The binder, an antibody Fv, covers a surface formed by the N-terminal strand and neighbouring helices and loops of a DUF4325 domain-containing protein from Bacteroidales.

Target: MVEFKFSQFGTNFGSSDMGAKIRQQLRPLLDNDEKVVLDFTGVNVVTNSFADECIAKLLLEMPLDDLKKHTTFRGLNPLAERSVLVALQRRYKVIRKQVKI

Starting binder: VH: DVQLQESGPSLVKPSQTLSLTCSVTGDSVTSRSWSWIRKFPGNRLEYMGYVTKYGKLDYNPSLKSRISITRDTSKNQYYLDLNSVTTEDTATYYCANHAGTYWGQGTLVTVSA VL: DIVLTQSPATLSVTPGNSVSLSCRASQSVFQYLHWYQQKSHESPRLLIKYASRRLSGIPSRFRGRGRGTRFRLSINSVETEDFGMYFCQQVLDDPLTFGGGTKLEIK

This is the structural model for those sequences.
Amino acid sequence: MVEFKFSQFGTNFGSSDMGAKIRQQLRPLLDNDEKVVLDFTGVNVVTNSFADECIAKLLLEMPLDDLKKHTTFRGLNPLAERSVLVALQRRYKVIRKQVKI
Amino acid sequence: DVQLQESGPSLVKPSQTLSLTCSVTGDSVTSRSWSWIRKFPGNRLEYMGYVTKYGKLDYNPSLKSRISITRDTSKNQYYLDLNSVTTEDTATYYCANHAGTYWGQGTLVTVSA
Amino acid sequence: DIVLTQSPATLSVTPGNSVSLSCRASQSVFQYLHWYQQKSHESPRLLIKYASRRLSGIPSRFRGRGRGTRFRLSINSVETEDFGMYFCQQVLDDPLTFGGGTKLEIK
């Protein structure tokens, strides 16, 4: 199990560019078959666009069940948690439409 | 109890394709991410690339036009193909899991006319 | 690419003495750095992951420290089996990269 502390990068996460950069750094850790603690302690703002680009787009590379198995969230405030959940639900729904067709 | 073993030619001519096999025992080739690493004369290590357990590829940009990593689940093997080799590709080649906890013994490949 | 610079290139030590090996990163890798040992004619062996976490079966005389851009591997009371090459590896940013290595040899 390895911790990934978002507060190392700042306290407000609002852009797709920042999301893509951090996702690039998350991928090697997730690809080690280790459980990663996604630690948002000290993070104030997580926008929908950041949540989609950094977290939800991991679903393009692995199934939702495996993402849930290999990650655990810590320290999300209620608004940030909503942003992450909405982004995951939206991306998952899009992926399921493409598979079911 | 995962074990890895590299196999393939020890000598390759310039401009040819270097092709290596990694045989995996003790685990399925689809249950982990697998990588190729090489060690040049002079002890410099280079991470060449890996394939995830879902089949996604990640190649070192310095090699991206020449490298191919593939898997065969029925043989429980994964492969390295490196195209258009030169003498600068002479190295000991290792297969390993991406996390670096299991390594093959290494195989020396010499590129020479 | 993140460049890892290891120093010294060669470290001579009498068994029983202690040593410290250095690894410096060109930019912060936080704690996402591993240490490997490679003895002659052997494959690399992962000793330390995430700067300080010793793998199971690795002797307690091996200790990793550091964060950000500066890392050290300490070996207390070096044993004859410890001689060989030591490499650091950053595992934060693709492409993953290795340091140039430190050769630990008998004095």
């Amino acid at each position: 199990m390895v911790e990934f502390k978002f507060s190392q990068f700042g306290t407000n996460f609002g852009s797709s560019d920042m999301g893509a950069k951090i996702r690039q750094q998350l991928r090697p850790l997730l690809d080690n078959d280790e459980k990663v603690v996604l630690d948002f302690t000290g993070v104030n703002v997580v926008t929908n666009s950041f949540a989609d680009e950094c977290i939800a787009k991991l679903l393009l590379e692995m199934p939702l069940d495996d993402l849930k198995k290999h990650t655990t969230f810590r320290g999300l405030n209620p608004l940030a948690e909503r942003s992450v959940l909405v982004a995951l639900q939206r991306r998952y729904k899009v992926i399921r439409k493409q598979v079911k067709i | 109890d995962v074990q890895l073993q590299e196999s393939g030619p020890s000598l390759v001519k310039p401009s040819q394709t270097l092709s290596l096999t990694c045989s995996v025992t003790g685990d399925s080739v689809t249950s982990r991410s697998w990588s190729w690493i090489r060690k040049f004369p002079g002890n410099r290590l280079e991470y060449m690339g890996y394939v995830t357990k879902y089949g996604k590829l990640d190649y070192n940009p310095s090699l991206k036009s020449r490298i191919s990593i593939t898997r065969d689940t029925s043989k429980n093997q994964y492969y390295l193909d490196l195209n258009s080799v030169t003498t600068e590709d002479t190295a000991t080649y290792y297969c390993a899991n991406h996390a670096g906890t299991y390594w093959g013994q290494g195989t020396l490949v010499t590129v020479s006319a | 690419d993140i460049v890892l610079t290891q120093s010294p290139a060669t470290l001579s030590v009498t068994p029983g003495n202690s040593v410290s090996l250095s690894c410096r990163a060109s930019q912060s890798v936080f704690q996402y750095l591993h240490w490997y040992q490679q003895k002659s004619h052997e494959s690399p062996r992962l000793l330390i992951k995430y700067a300080s976490r010793r793998l199971s079966g690795i002797p307690s005389r091996f200790r990793g420290r550091g964060r950000g851009t500066r890392f050290r591997l300490s070996i207390n009371s070096v044993e004859t089996e410890d001689f060989g090459m030591y490499f650091c590896q950053q595992v934060l940013d693709d492409p993953l990269t290795f340091g140039g290595g430190t050769k630990l040899e008998i004095k």

Numbering is sequential along each chain. Binder residues are marked VH or VL; unmarked residues belong to the target. All structures and binding outcomes here are predictions, with no measurements behind them. Each round is compared with the reference, the best design so far.

Round 1. Would VH S31G / VL Y32E leave binding unaffected? VH Ser31 grazes Asp33, while VL Tyr32 hydrogen-bonds to the Glu3 backbone and rests against Phe4 and Leu29.

Prediction: No, binding drops sharply. The complex cannot be modelled reliably. A carboxylate probably suits those hydrophobic neighbours poorly, although either mutation could contribute.

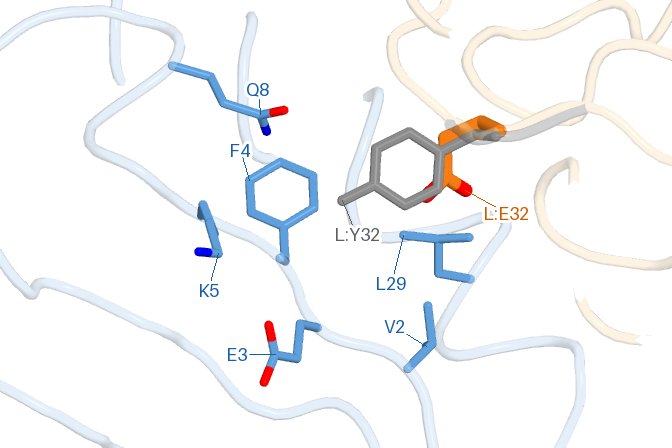
VL Y32E is overlaid on the earlier pose near Glu3, Phe4 and Leu29, with the old side chain gray, the new orange and the target blue. These views use one predicted model apiece and draw its polar contacts as dashes; some don't hold up in repeat predictions, and the text doesn't count them.

Round 2. Is binding preserved, improved or reduced by VL Q31Y? The glutamine hydrogen-bonds to the Glu3 backbone.

Prediction: Greatly reduced. No dependable pose emerges. Tyrosine may be too bulky to make the same bond to the strand.

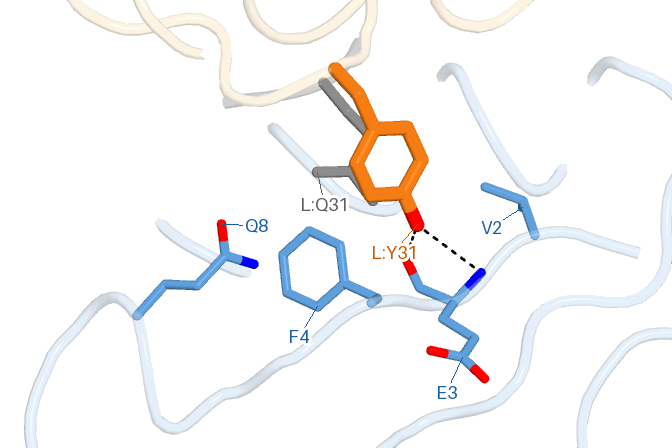
VL Q31Y is shown with Val2, Glu3, Phe4 and Gln8.

Round 3. How would the binder fare with VH Y54Q? The tyrosine lies against Met62, Pro63 and Asp66, hydrogen-bonding to the aspartate.

Prediction: Likely far worse than the reference. The binder's placement becomes uncertain. Glutamine can form hydrogen bonds but presumably cannot replace the ring's broad packing surface.

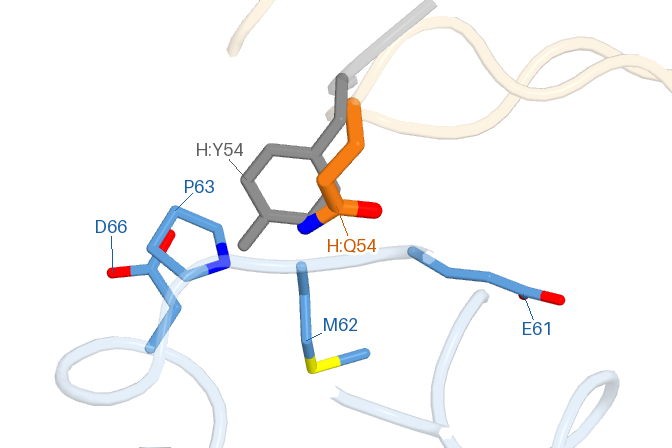
VH Y54Q is overlaid on the earlier pose beside Met62, Pro63 and Asp66.

Round 4. Is binding indifferent to VH T52V? The threonine only brushes Asp31.

Prediction: No, it falls steeply. No convincing complex forms, which so slight a contact does not explain. Valine is similar in size, so the missing hydroxyl may matter, perhaps for loop shape.

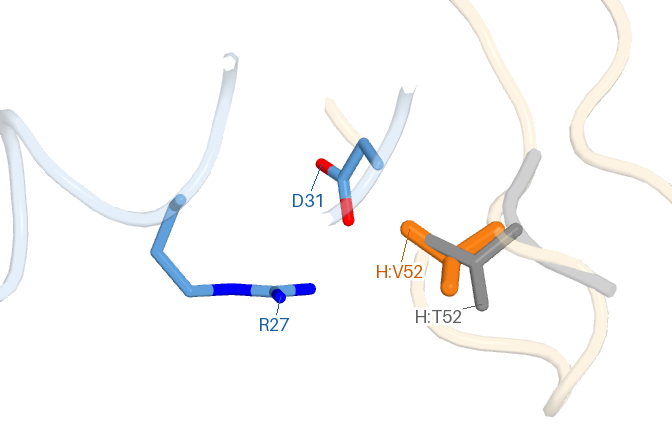
VH T52V appears with Arg27 and Asp31.

Round 5. Does binding hold, rise or fall with VH Y50S / VL L92H/L96F? VH Tyr50 touches and hydrogen-bonds to Asp31, VL Leu92 meets Gln25, and VL Leu96 meets Pro28.

Prediction: It falls a long way. The new contacts cannot be assigned. Lost support for Asp31 and crowding by the new rings are both plausible causes.

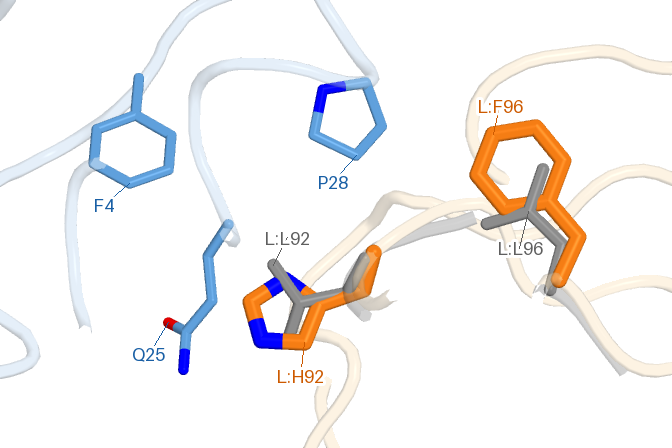
VL L92H/L96F is shown near Phe4, Gln25 and Pro28.

Round 6. How would a binder carrying VH D58Y compare? The aspartate forms a salt bridge with Arg27.

Prediction: Likely better, and it becomes the reference. VH Tyr58 lies along Arg27 and hydrogen-bonds to both it and Glu61, while VH Arg32 and VH Asn97 gain contacts with Asp33. A neutral, polar ring may suit this patch of mixed charge better than an acid does.

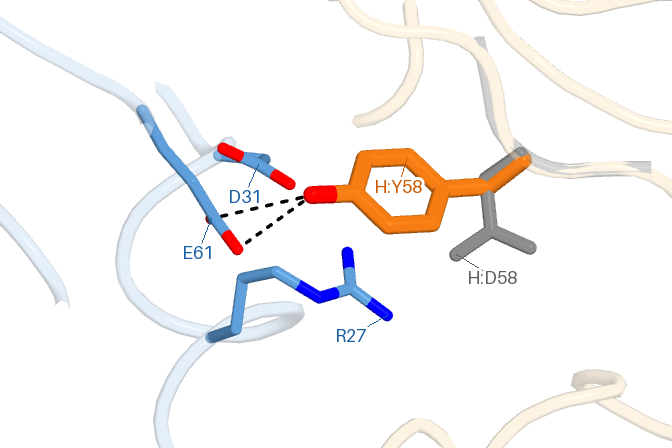
VH D58Y appears with Arg27, Asp31 and Glu61.

Round 7. Would binding stay the same with VH K53R/K56R? VH Lys53 hydrogen-bonds to His70; VH Lys56 bonds to the Leu60 backbone and touches Glu61.

Prediction: Yes, essentially, so the reference stands. VH Arg53 keeps the His70 bond and adds an Asp33 salt bridge and a bond to the Asn32 backbone. VH Arg56 loses the Leu60 bond, so gains and losses may cancel.

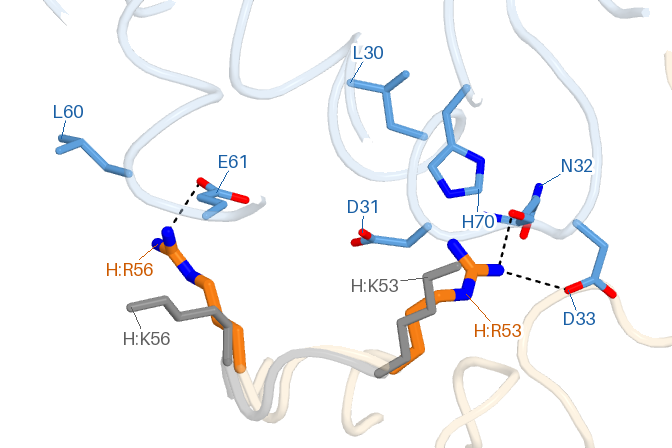
VH K53R/K56R is shown with Asn32, Asp33, Leu60, Glu61 and His70.

Round 8. Does VL L33Q preserve, strengthen or weaken binding? This leucine makes no consistent contact with the target.

Prediction: Binding is preserved, and the mutation is not kept. Glutamine also stays clear of the target, which probably explains the tolerance.

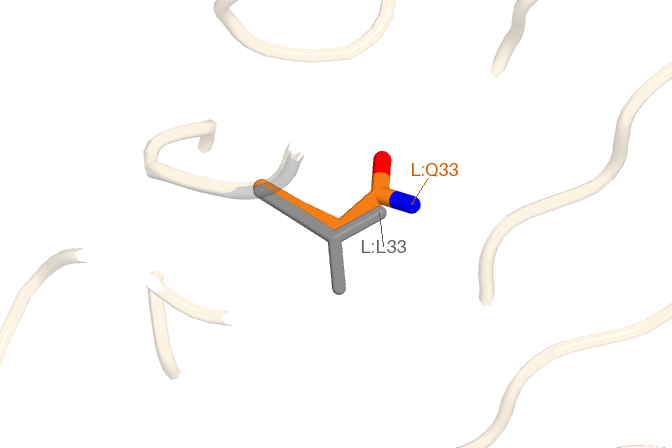
VL L33Q is shown with no target residue close enough to draw.

Round 9. Where would VH S33H/Y58H / VL K49Y leave the binder? VH Ser33 bonds to the Asp31 backbone, VH Tyr58 to Arg27 and Glu61, and VL Lys49 pairs with Glu34.

Prediction: Likely far behind the reference. Both histidines retain their predecessors' contacts, but VL Tyr49 scarcely reaches Glu34, and other contacts with Asp33 and His70 disappear. The lost salt bridge is a suspect, though it is not tested alone.

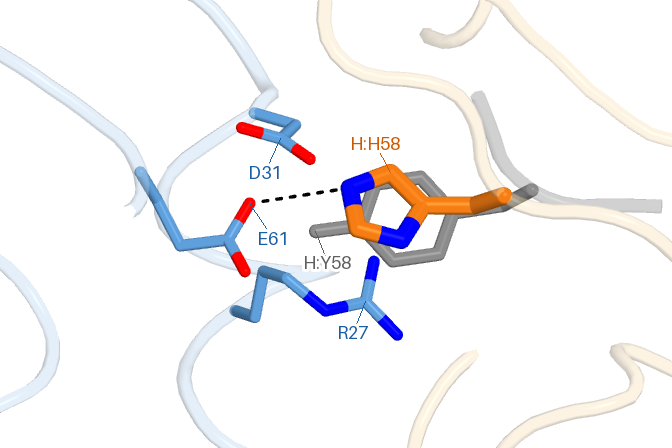
VH Y58H appears beside Arg27, Asp31 and Glu61.

Round 10. Is binding unaffected by VH R32S? The arginine rests against Asp33 in a salt bridge.

Prediction: No, binding drops. Serine hardly reaches Asp33, and nearby bonds to Asp33 and His70 are lost. VH Lys53 picks up a salt bridge to Asp33, apparently without making up the difference.

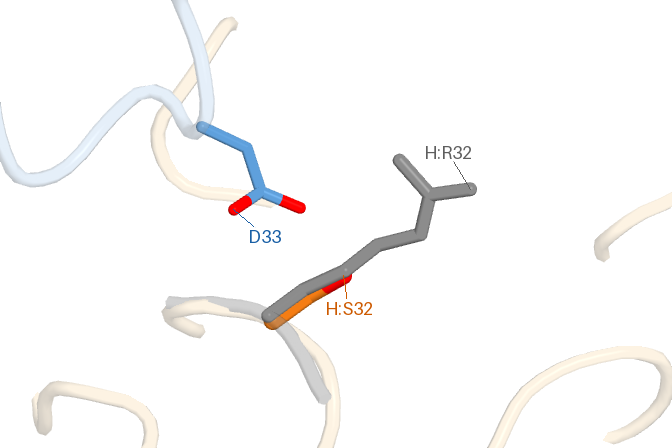
VH R32S is shown with Asp33.

Round 11. Is binding maintained, raised or lowered by VH T52F? The threonine has only a glancing contact with Asp31.

Prediction: Much lowered. Phenylalanine reaches Arg27 and Glu61, but VH Tyr50 loses its bond to Asp31. The ring may displace its neighbours, and like valine it lacks threonine's hydroxyl.

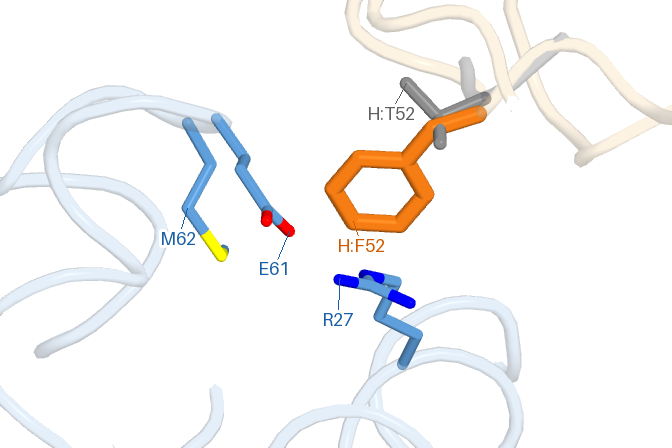
VH T52F is shown near Arg27, Glu61 and Met62, with the old binder overlaid on the new pose.

Round 12. How would the binder do with VH S33A/H98L / VL D94L? VH Ser33 and VH His98 bond to the Asp31 backbone, the histidine also contacts Pro28 and Asn32, and VL Asp94 pairs with Arg27.

Prediction: Likely better, and all three mutations carry forward. VH Ala33 skims Asp31, VH Leu98 covers Asp31 and Asn32, and VL Leu94 meets Pro28. VH Lys53 gains salt bridges to Asp33 and Asp66. These and the nonpolar packing may outweigh the lost polar bonds, but no single mutation can be credited.

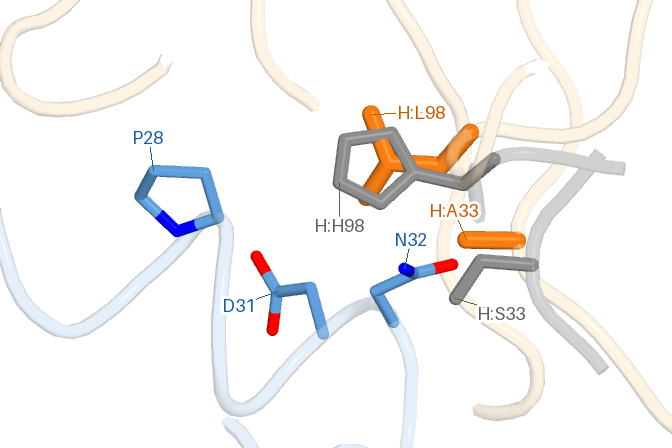
VH S33A/H98L appears with Pro28, Asp31 and Asn32.

Round 13. Would VL F30L/L96R leave binding as it is? VL Phe30 sits against Gln8 and Phe9, and VL Leu96 against Pro28.

Prediction: No, binding weakens. VL Leu30 retains only Gln8, VL Arg96 makes little contact with Pro28, and hydrogen bonds to Gln8 and Glu34 vanish elsewhere. Reduced hydrophobic packing is a likely cause.

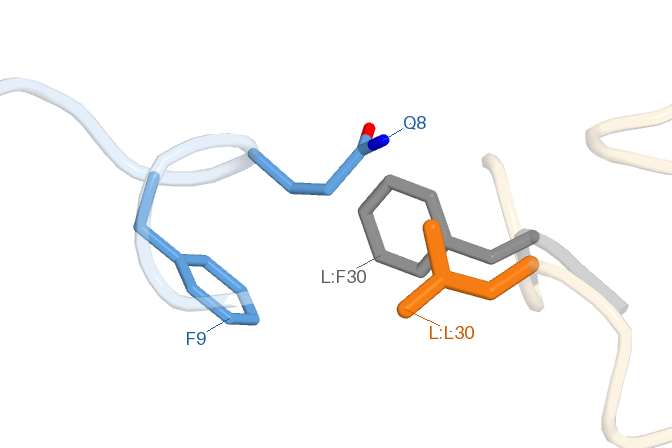
VL F30L is shown beside Gln8 and Phe9.

Round 14. Is binding preserved, improved or reduced after VH Y54G / VL Y50R? VH Tyr54 covers Met62, Pro63 and Asp66; VL Tyr50 contacts Val2, Leu29 and Glu34, hydrogen-bonding to the glutamate.

Prediction: Severely reduced. Glycine makes no lasting contact. VL Arg50 keeps Val2 and forms a salt bridge with Glu34 but loses Leu29. Round 3 suggests that removing VH Tyr54 could be enough to explain this.

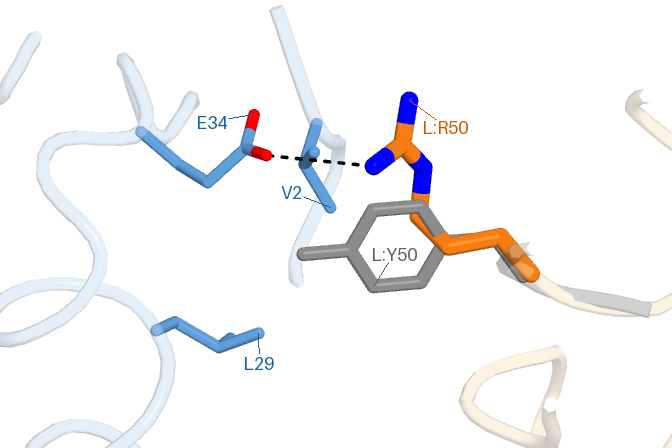
VL Y50R appears with Val2, Leu29 and Glu34.

Round 15. Were the binder to carry VH K53R/A99M, how would it fare? VH Lys53 pairs with Asp33 and Asp66, and the VH Ala99 backbone bonds to Asn32.

Prediction: Likely better, making this the reference. VH Arg53 bonds to the backbone of Leu30, Asp31 and Asn32, keeps the Asp66 bridge and leans on His70. VH Met99 nestles against Pro28, Leu29 and Asn32. Since VH K53R brings no net gain in round 7, methionine may be important, but the surrounding sequence differs too.

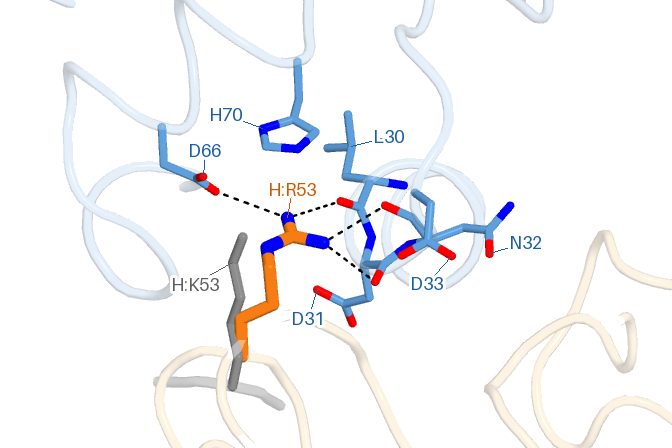
VH K53R is shown with Leu30, Asp31, Asn32, Asp66 and His70.

Round 16. Is it true that VL D93H leaves binding unaffected? The aspartate lightly touches Gln25.

Prediction: Yes, essentially, and the reference is unchanged. Histidine sits more fully against Gln25, but that contact appears to add little.

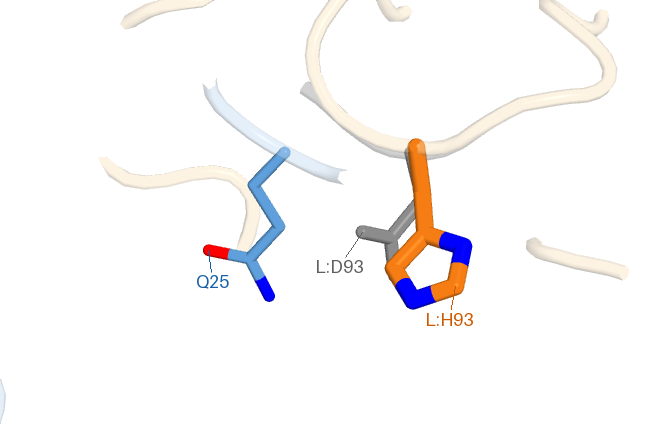
VL D93H appears beside Gln25.

The best design comes from round 15. It carries VH S33A/K53R/D58Y/H98L/A99M and VL D94L, and is predicted to bind far better than the starting binder.

Final binder: VH: DVQLQESGPSLVKPSQTLSLTCSVTGDSVTSRAWSWIRKFPGNRLEYMGYVTRYGKLYYNPSLKSRISITRDTSKNQYYLDLNSVTTEDTATYYCANLMGTYWGQGTLVTVSA VL: DIVLTQSPATLSVTPGNSVSLSCRASQSVFQYLHWYQQKSHESPRLLIKYASRRLSGIPSRFRGRGRGTRFRLSINSVETEDFGMYFCQQVLDLPLTFGGGTKLEIK

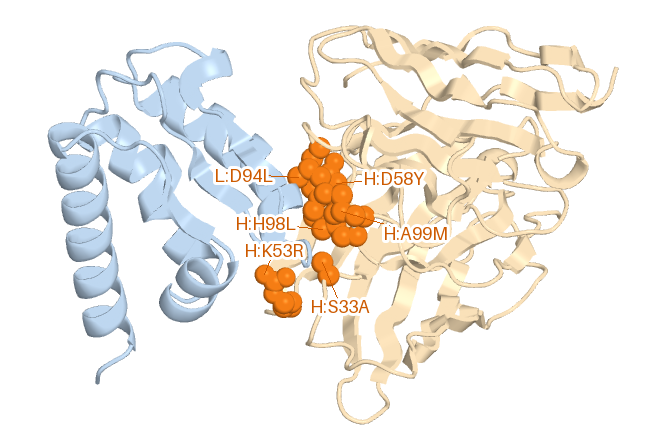
The whole final complex shows the target in pale blue, the binder in pale orange and the changed side chains as orange spheres.

Against this target, the predictions favor nonpolar packing along the stretch from Pro28 to Asn32. VH Ala33, VH Leu98, VH Met99, VL Leu94 and VL Leu96 supply it, though none is tested alone. Around them, positive side chains meet the target's acids: VH Arg32 with Asp33, VH Arg53 with Asp66, and VL Lys49 and VL Arg53 with Glu34.

Aromatic rings carry much of the remaining modelled interface, with VH Tyr54 on Met62 and Pro63, VH Tyr50 on Asp31, VL Phe30 on Phe9, and VL Tyr32 and VL Tyr50 around Leu29. Tyrosine is also favored over aspartate at VH position 58, although its direct contacts are not evident in the final model.

The predictions favor keeping VH Thr52 small and polar and retaining VL Gln31 against the Glu3 backbone. They argue against trading the contacting aromatics for small or charged residues, and against assuming that every added contact improves predicted binding.